# Fitting a nanobody to a redoxin surface

How can one binder satisfy a surface where greasy methionine, valine and alanine side chains lie beside acids and amides? Covering the former releases water favorably, while burying the latter calls for replacement hydrogen bonds. The target posing this problem is a redoxin domain-containing protein from Chloroflexota.

Target sequence: MATNSVQIGAPAPAFQLTALGSKRTISLEHCRNTALLLVFHDQNSVADVQAMQEAVRMRYPDASRLLTPSVVNMSAVPVFLRSVAEQVMQSAYAKAADAMPPGLDVADYVVILLDWDGAVSKRYNARKISNAPLLTLIDGAGIVRGVHQGGDLTTAALTMLEGVVPLAD

Starting nanobody: QVQLQESGGGLVQSGGSLRLSCAASRNISSSNTMGWYRQAPGNQRELVASITRGGGTNYVDSVKGRFTISRDIAENTVYLQMNSLNPEDTAVYYCKGYEGLLYVAIPYWGKGTQVTVSS

Folding the sequences together gives this model.
Amino acid sequence: MATNSVQIGAPAPAFQLTALGSKRTISLEHCRNTALLLVFHDQNSVADVQAMQEAVRMRYPDASRLLTPSVVNMSAVPVFLRSVAEQVMQSAYAKAADAMPPGLDVADYVVILLDWDGAVSKRYNARKISNAPLLTLIDGAGIVRGVHQGGDLTTAALTMLEGVVPLAD
Amino acid sequence: QVQLQESGGGLVQSGGSLRLSCAASRNISSSNTMGWYRQAPGNQRELVASITRGGGTNYVDSVKGRFTISRDIAENTVYLQMNSLNPEDTAVYYCKGYEGLLYVAIPYWGKGTQVTVSS
């Protein structure tokens, strides 16, 4: 399996993952013409990440133009515990969905992808993310348009999105 | 259950200042990000400012240089200092916190405080 470098202006590494809750398939092929702001993070940054994702959605309300999926490396979970881990994650997702403001489609605002074997995280070079989430912006044509790792997520995300995702027609 | 209580809203003339406070009912060890949002009539609620667990701040462009978010960790309180207010800042201001549960954050909102800027 070839190791891809994530470089601005290059095609993004391929992936296909299933969203928690909605069971929606997220991949470059399924999301053609939709920009993806992938966020690789762990439990330590979840509040900061979700705050960024909500701020981005408020600026870019059209989910057909932009999704902000979280990618969570689950490779440390033993295989025999994956079903239990998924059930626990579904319960947490349901609590987050119940706390969302009315009028929002939860499946478009809370998109969590479980990277069970860690292959997608490795392919995107998501390393040392414990307090430094990794953002990767992929446009609707599947081209990498931005990469950021560290804090200050909201500013970084909004800066990268400018000129890549249209605000309105 | 965590409760957030805003204070410091009111009526102020254009060019004036207000300081909003948001007190949490208890220490929120998993709530590492706090923020201020606002909602004017007929509009969607928008982010105004946020502060992360490491102290990093973010502001919407319309308030940069005029508003300052800060927190007092010992008091579980977040502040929004609002200077050079103009009528476009009129809104209900909401404090928001997050409590992490696994890989999702559960948001908690305050009830809001009205800020009215007269011309």

All structures and outcomes here are computed predictions, not laboratory measurements. Numbering is sequential along each chain, not an antibody scheme. Mutated residues belong to the nanobody and their contact partners to the target. Each candidate is compared with the parent, the best design so far.

## 1. Ala105Tyr + Ile106Trp

In CDR3, Ala105 touches the target's Val46 and Gln50, hydrogen-bonding to Gln50 through its backbone, while Ile106 rests on Lys95. What do aromatic replacements do?

Predicted binding is greatly reduced. The model finds no reliable docking arrangement, perhaps because one or both rings cannot fit.

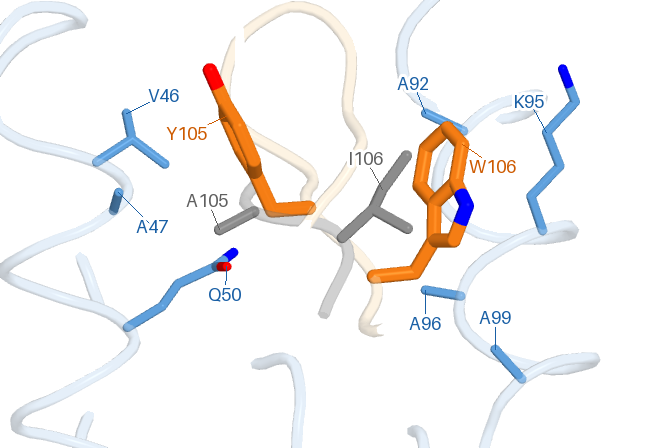
Ala105Tyr + Ile106Trp near Val46, Gln50 and Lys95, with old side chains gray, new ones orange and target residues blue. Dashes in these pictures mark polar contacts in a single prediction; the text goes by what most predictions agree on, which may be fewer bonds.

## 2. Asn58Gly + Val104His

Asn58 in CDR2 meets the target's Thr154, and Val104 in CDR3 lies against Ala92 and Ile112. How does this pair fare?

It comes out far behind in the prediction, without a dependable binding mode. Polar histidine may suit valine's greasy surroundings poorly, though removing the asparagine could also contribute.

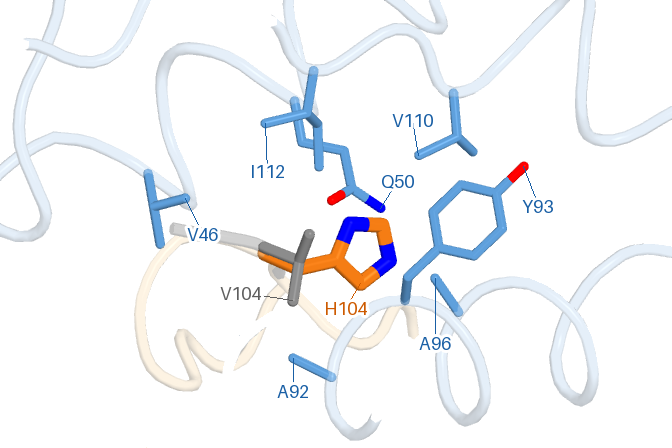
Val104His near the target's Ala92 and Ile112.

## 3. Thr33Ala + Arg53Lys

Thr33 in CDR1 touches Ala47 and Ala51 and hydrogen-bonds to Asp48. Arg53 in CDR2 hydrogen-bonds to Asn131 and the Asn44 backbone. What follows from shortening both?

The modelled interaction gets much stronger, making this the parent. Ala33 retains Ala47, while Lys53 keeps arginine's hydrogen-bond partners and adds a backbone bond to Asp48. Smaller residues may seat the loops better, but their contributions are inseparable.

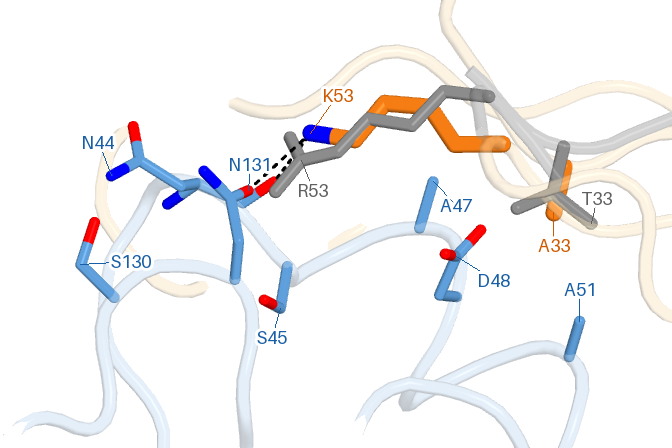
Thr33Ala + Arg53Lys near the target's Asn44, Ala47, Asp48 and Asn131.

## 4. Gly54Leu + Asn58Gly

Within CDR2, Gly54 grazes Asp48 and Asn58 still meets Thr154. What happens when one grows and the other shrinks?

The pair is predicted to be very harmful. Leu54 touches Asp48 and Gly151 and makes a backbone bond to Asp48, while Gly58 has no lasting partner. Crowding an acid with leucine or losing the Thr154 contact could be responsible.

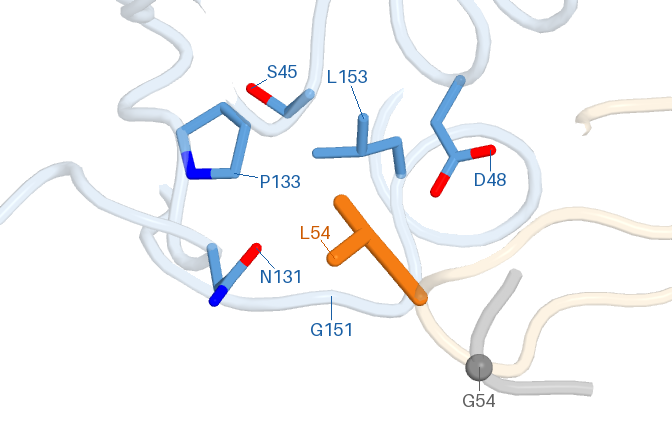
Gly54Leu near the target's Asp48 and Gly151.

## 5. Asn32Phe + Tyr103Leu

Asn32 in CDR1 touches Ala47. Tyr103 in CDR3 spans Asp42, Gln43, Val72, Met74 and Met89. Do purely hydrophobic side chains suit these positions?

Predicted binding is sharply reduced. Phe32 finds no stable contact, and Leu103 loses Asp42 and Met74. Leucine may fill this broad site less well than a ring, although either mutation could be costly.

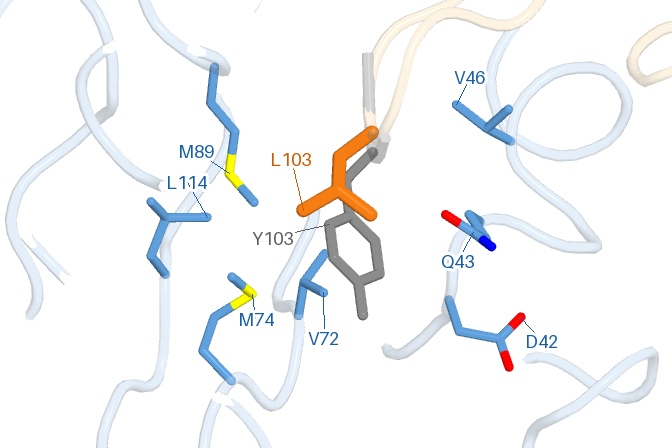
Tyr103Leu near the target's Asp42, Gln43, Val72, Met74 and Met89.

## 6. Lys53Ile + Gly54Arg

Lys53 hydrogen-bonds to Asn44, Asp48 and Asn131, and Gly54 brushes Asp48. What does moving the positive charge along CDR2 do?

The modelled interaction gets weaker. Arg54 forms a salt bridge with Asp48 and bonds to Asn131, but Ile53 keeps only Asp48. The bridge may not repay the lost Asn44 bond or glycine's flexibility.

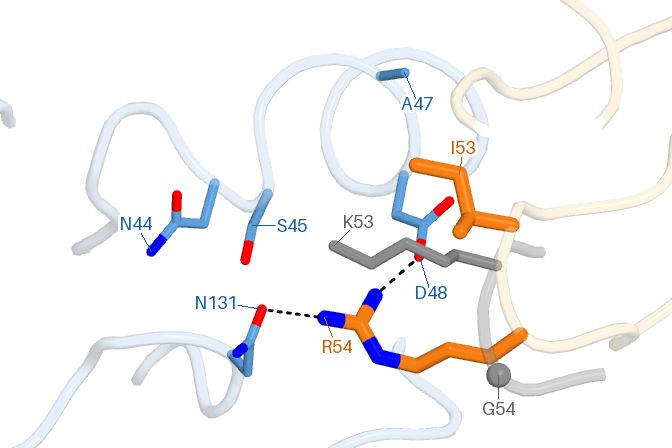
Lys53Ile + Gly54Arg near the target's Asn44, Asp48 and Asn131.

## 7. Leu102Arg + Tyr103Gly

In CDR3, Leu102 covers Val88 and Met89, beside Tyr103's site around Val72 and Met74. How do arginine and glycine compare?

They come out far behind in the prediction, with no credible placement on the target. Putting charge against hydrocarbon while deleting a ring probably undermines the hydrophobic anchor.

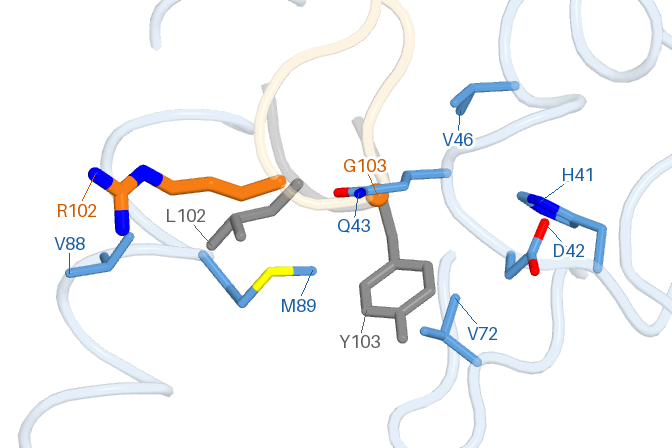
Leu102Arg + Tyr103Gly near the target's Val72, Val88 and Met89.

## 8. Gly100Thr

Gly100 in CDR3 has no regular target contact. What does a small branched side chain change?

Predicted binding is improved, and the mutation is kept. Thr100 reaches Val46, plausibly adding packing and restraining the loop, although the nanobody's Lys53 loses its bond to Asn131.

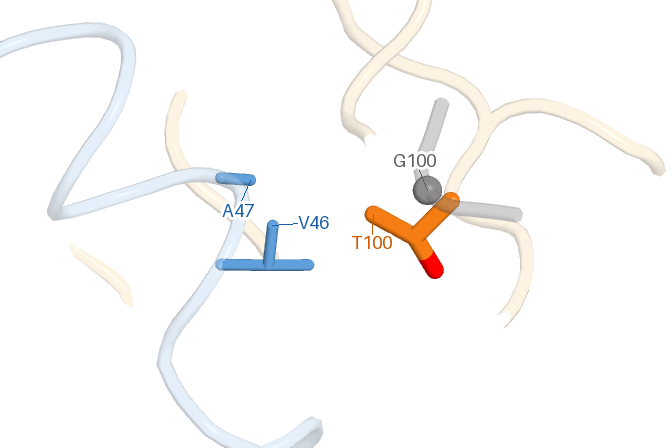
Gly100Thr near the target's Val46 and Ala47.

## 9. Tyr98Met + Val104Ser

In CDR3, Tyr98 lies across Ala47, Gln50, Ala51 and Glu54, hydrogen-bonding to the last. Val104 touches Met89, Ala92 and Ile112. What is the effect of replacing both?

The modelled interaction gets far weaker, and the docking becomes uncertain. Methionine lacks the ring and hydroxyl, and serine offers little greasy surface, so either could explain it.

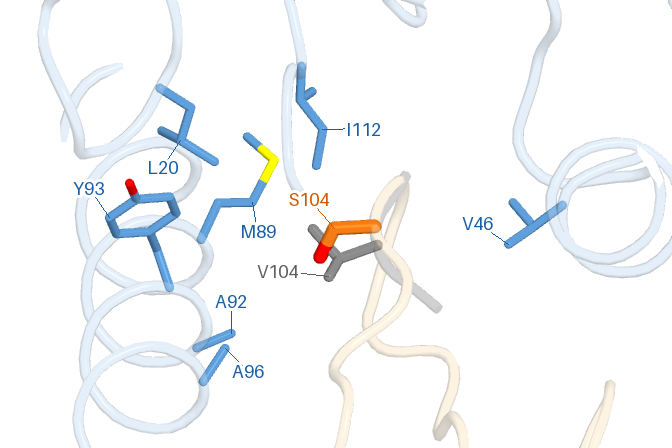
Val104Ser near the target's Met89, Ala92 and Ile112.

## 10. Asn58Tyr + Leu101Val

Asn58 now lacks a consistent partner, while Leu101 in CDR3 touches Val88 and Ala92. How does redistributing bulk work out?

This candidate comes out ahead in the prediction and becomes the parent. Tyr58 rests on Thr154 and Leu158, and Val101 retains Ala92. The ring's reach is a plausible cause, but neither mutation is tested alone.

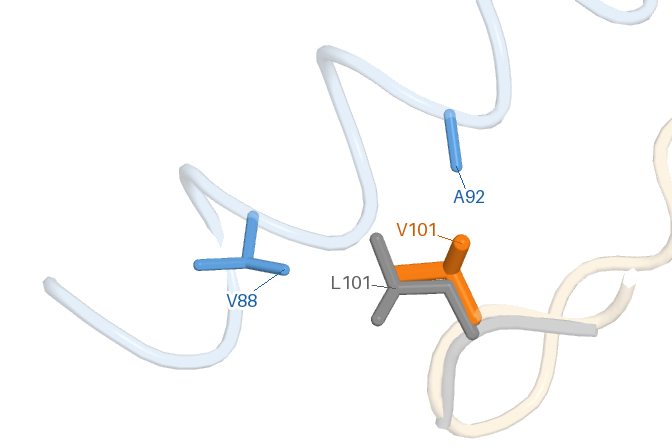
Leu101Val near the target's Val88 and Ala92.

## 11. Asn32Gly + Ala33Pro

Both CDR1 residues touch Ala47, and Ala33 also meets Asp48. What comes of pairing flexible glycine with rigid proline?

Predicted binding is reduced. Pro33 keeps alanine's partners, but Gly32 loses Ala47. That loss or altered backbone geometry may be the cost.

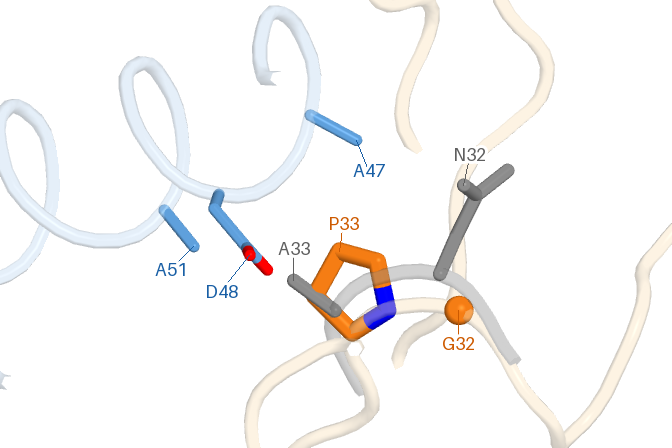
Asn32Gly + Ala33Pro near the target's Ala47 and Asp48.

## 12. Val104Ser

Val104 still sits against Met89, Ala92 and Ile112. What does serine do on its own?

It is predicted to be very harmful. Ser104 only skims those residues, suggesting that this pocket needs nonpolar filling. This mutation could by itself account for candidate 9's outcome.

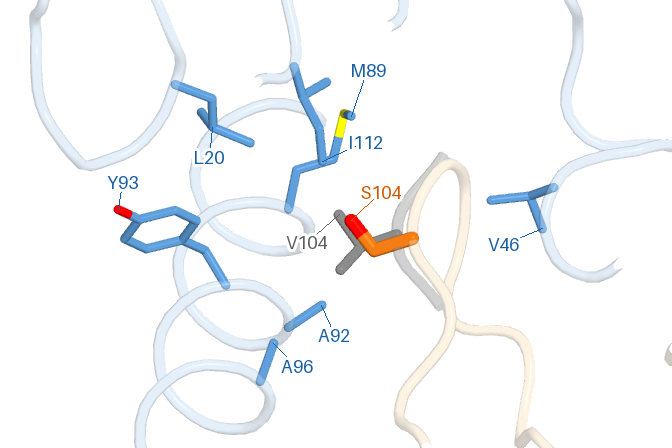
Val104Ser among the target's Met89, Ala92, Tyr93 and Ile112.

## 13. Ser29Val + Gly56Asn

Ser29 in CDR1 has no persistent partner, and Gly56 in CDR2 just brushes Asp152. Do these peripheral positions matter?

The modelled interaction gets stronger, so both mutations carry forward. Asn56 settles against Asp152, while Val29 remains unengaged. The nanobody's framework Tyr37 gains a hydrogen bond to the target's Glu54, and its Tyr98 loses Gln50 and Ala51, so the benefit may be partly indirect.

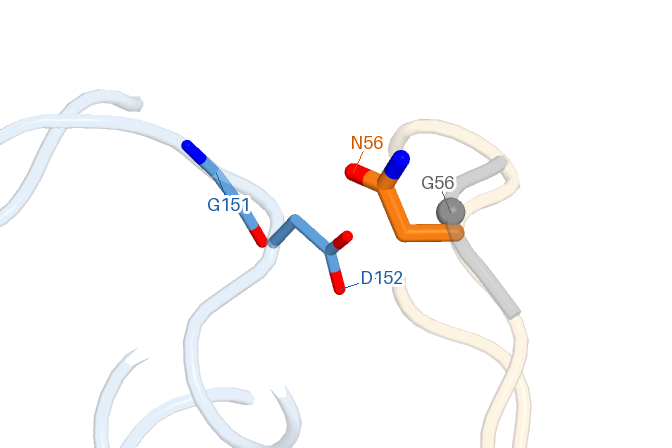
Gly56Asn near the target's Gly151 and Asp152.

## 14. Thr52Ser

Thr52 in CDR2 leans on Asp48. Does its methyl group matter?

Removing it is predicted to be harmless, with no real gain, and the parent stays. Ser52 only grazes Asp48 and Gly151, so this packing seems to contribute little.

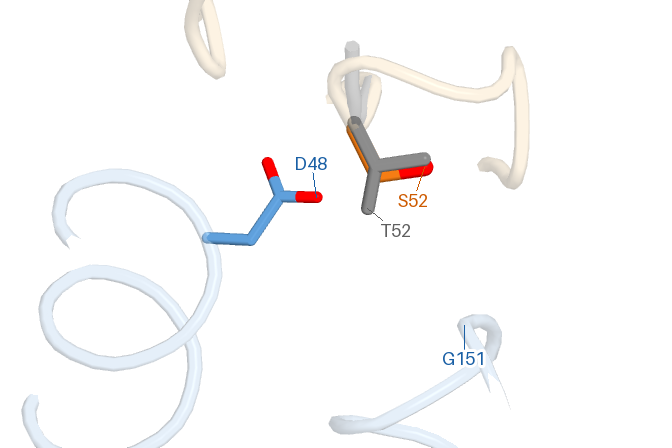
Thr52Ser near the target's Asp48 and Gly151.

## 15. Thr100Asn + Tyr103Phe

Thr100 touches Val46, and Tyr103 spans Asp42, Gln43, Val72, Met74 and Met89. What happens without their hydroxyls?

Predicted binding is essentially unchanged, and the parent is retained. Asn100 lightly touches Gln43, Val46 and Ala47, while Phe103 preserves all of tyrosine's partners. The ring appears to matter more than its hydroxyl.

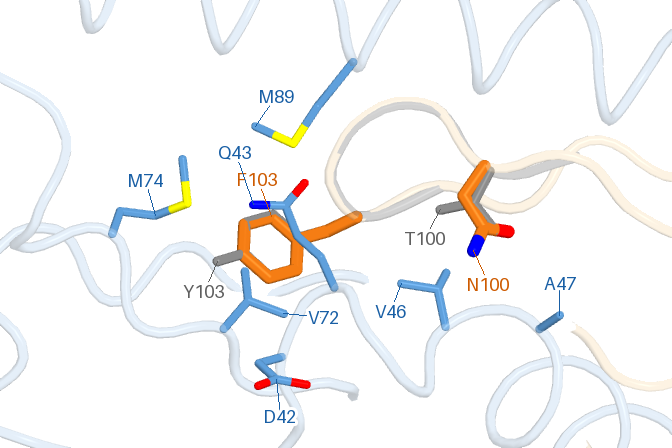
Thr100Asn + Tyr103Phe near the target's Gln43, Val46, Val72 and Met89.

## What this target wants

Candidate 13 is the best overall, far ahead of the start in the prediction and with a confidently modelled interface. It carries Ser29Val + Thr33Ala + Arg53Lys + Gly56Asn + Asn58Tyr + Gly100Thr + Leu101Val.

Final nanobody: QVQLQESGGGLVQSGGSLRLSCAASRNIVSSNAMGWYRQAPGNQRELVASITKGGNTYYVDSVKGRFTISRDIAENTVYLQMNSLNPEDTAVYYCKGYETVLYVAIPYWGKGTQVTVSS

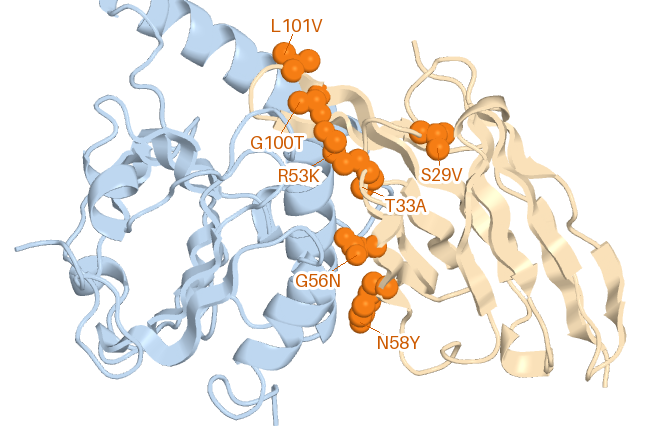
The final complex, with the target pale blue, the nanobody pale orange and side chains that differ from the start as orange spheres.

The predictions favor a hydrophobic CDR3 around the target's Met89 and Ala92: leucine at 102, an aromatic ring at 103 and, most directly supported, valine at 104. Small Ala105 and threonine or asparagine at 100 suit the Val46 region.

On the polar side, the favored design places Ala33 and Lys53 by the target's Asp48, Asn56 against Asp152, and Tyr37 and Lys96 at Glu54. Its Tyr58 covers Thr154 and Leu158. Evidence for these choices comes from paired mutations or modelled contacts alone.

Above all, the predictions argue against serine at 104. Less certainly, because the mutations come in pairs, they disfavor histidine there, charge at 102, losing the ring at 103, and added bulk at 54, 105 or 106.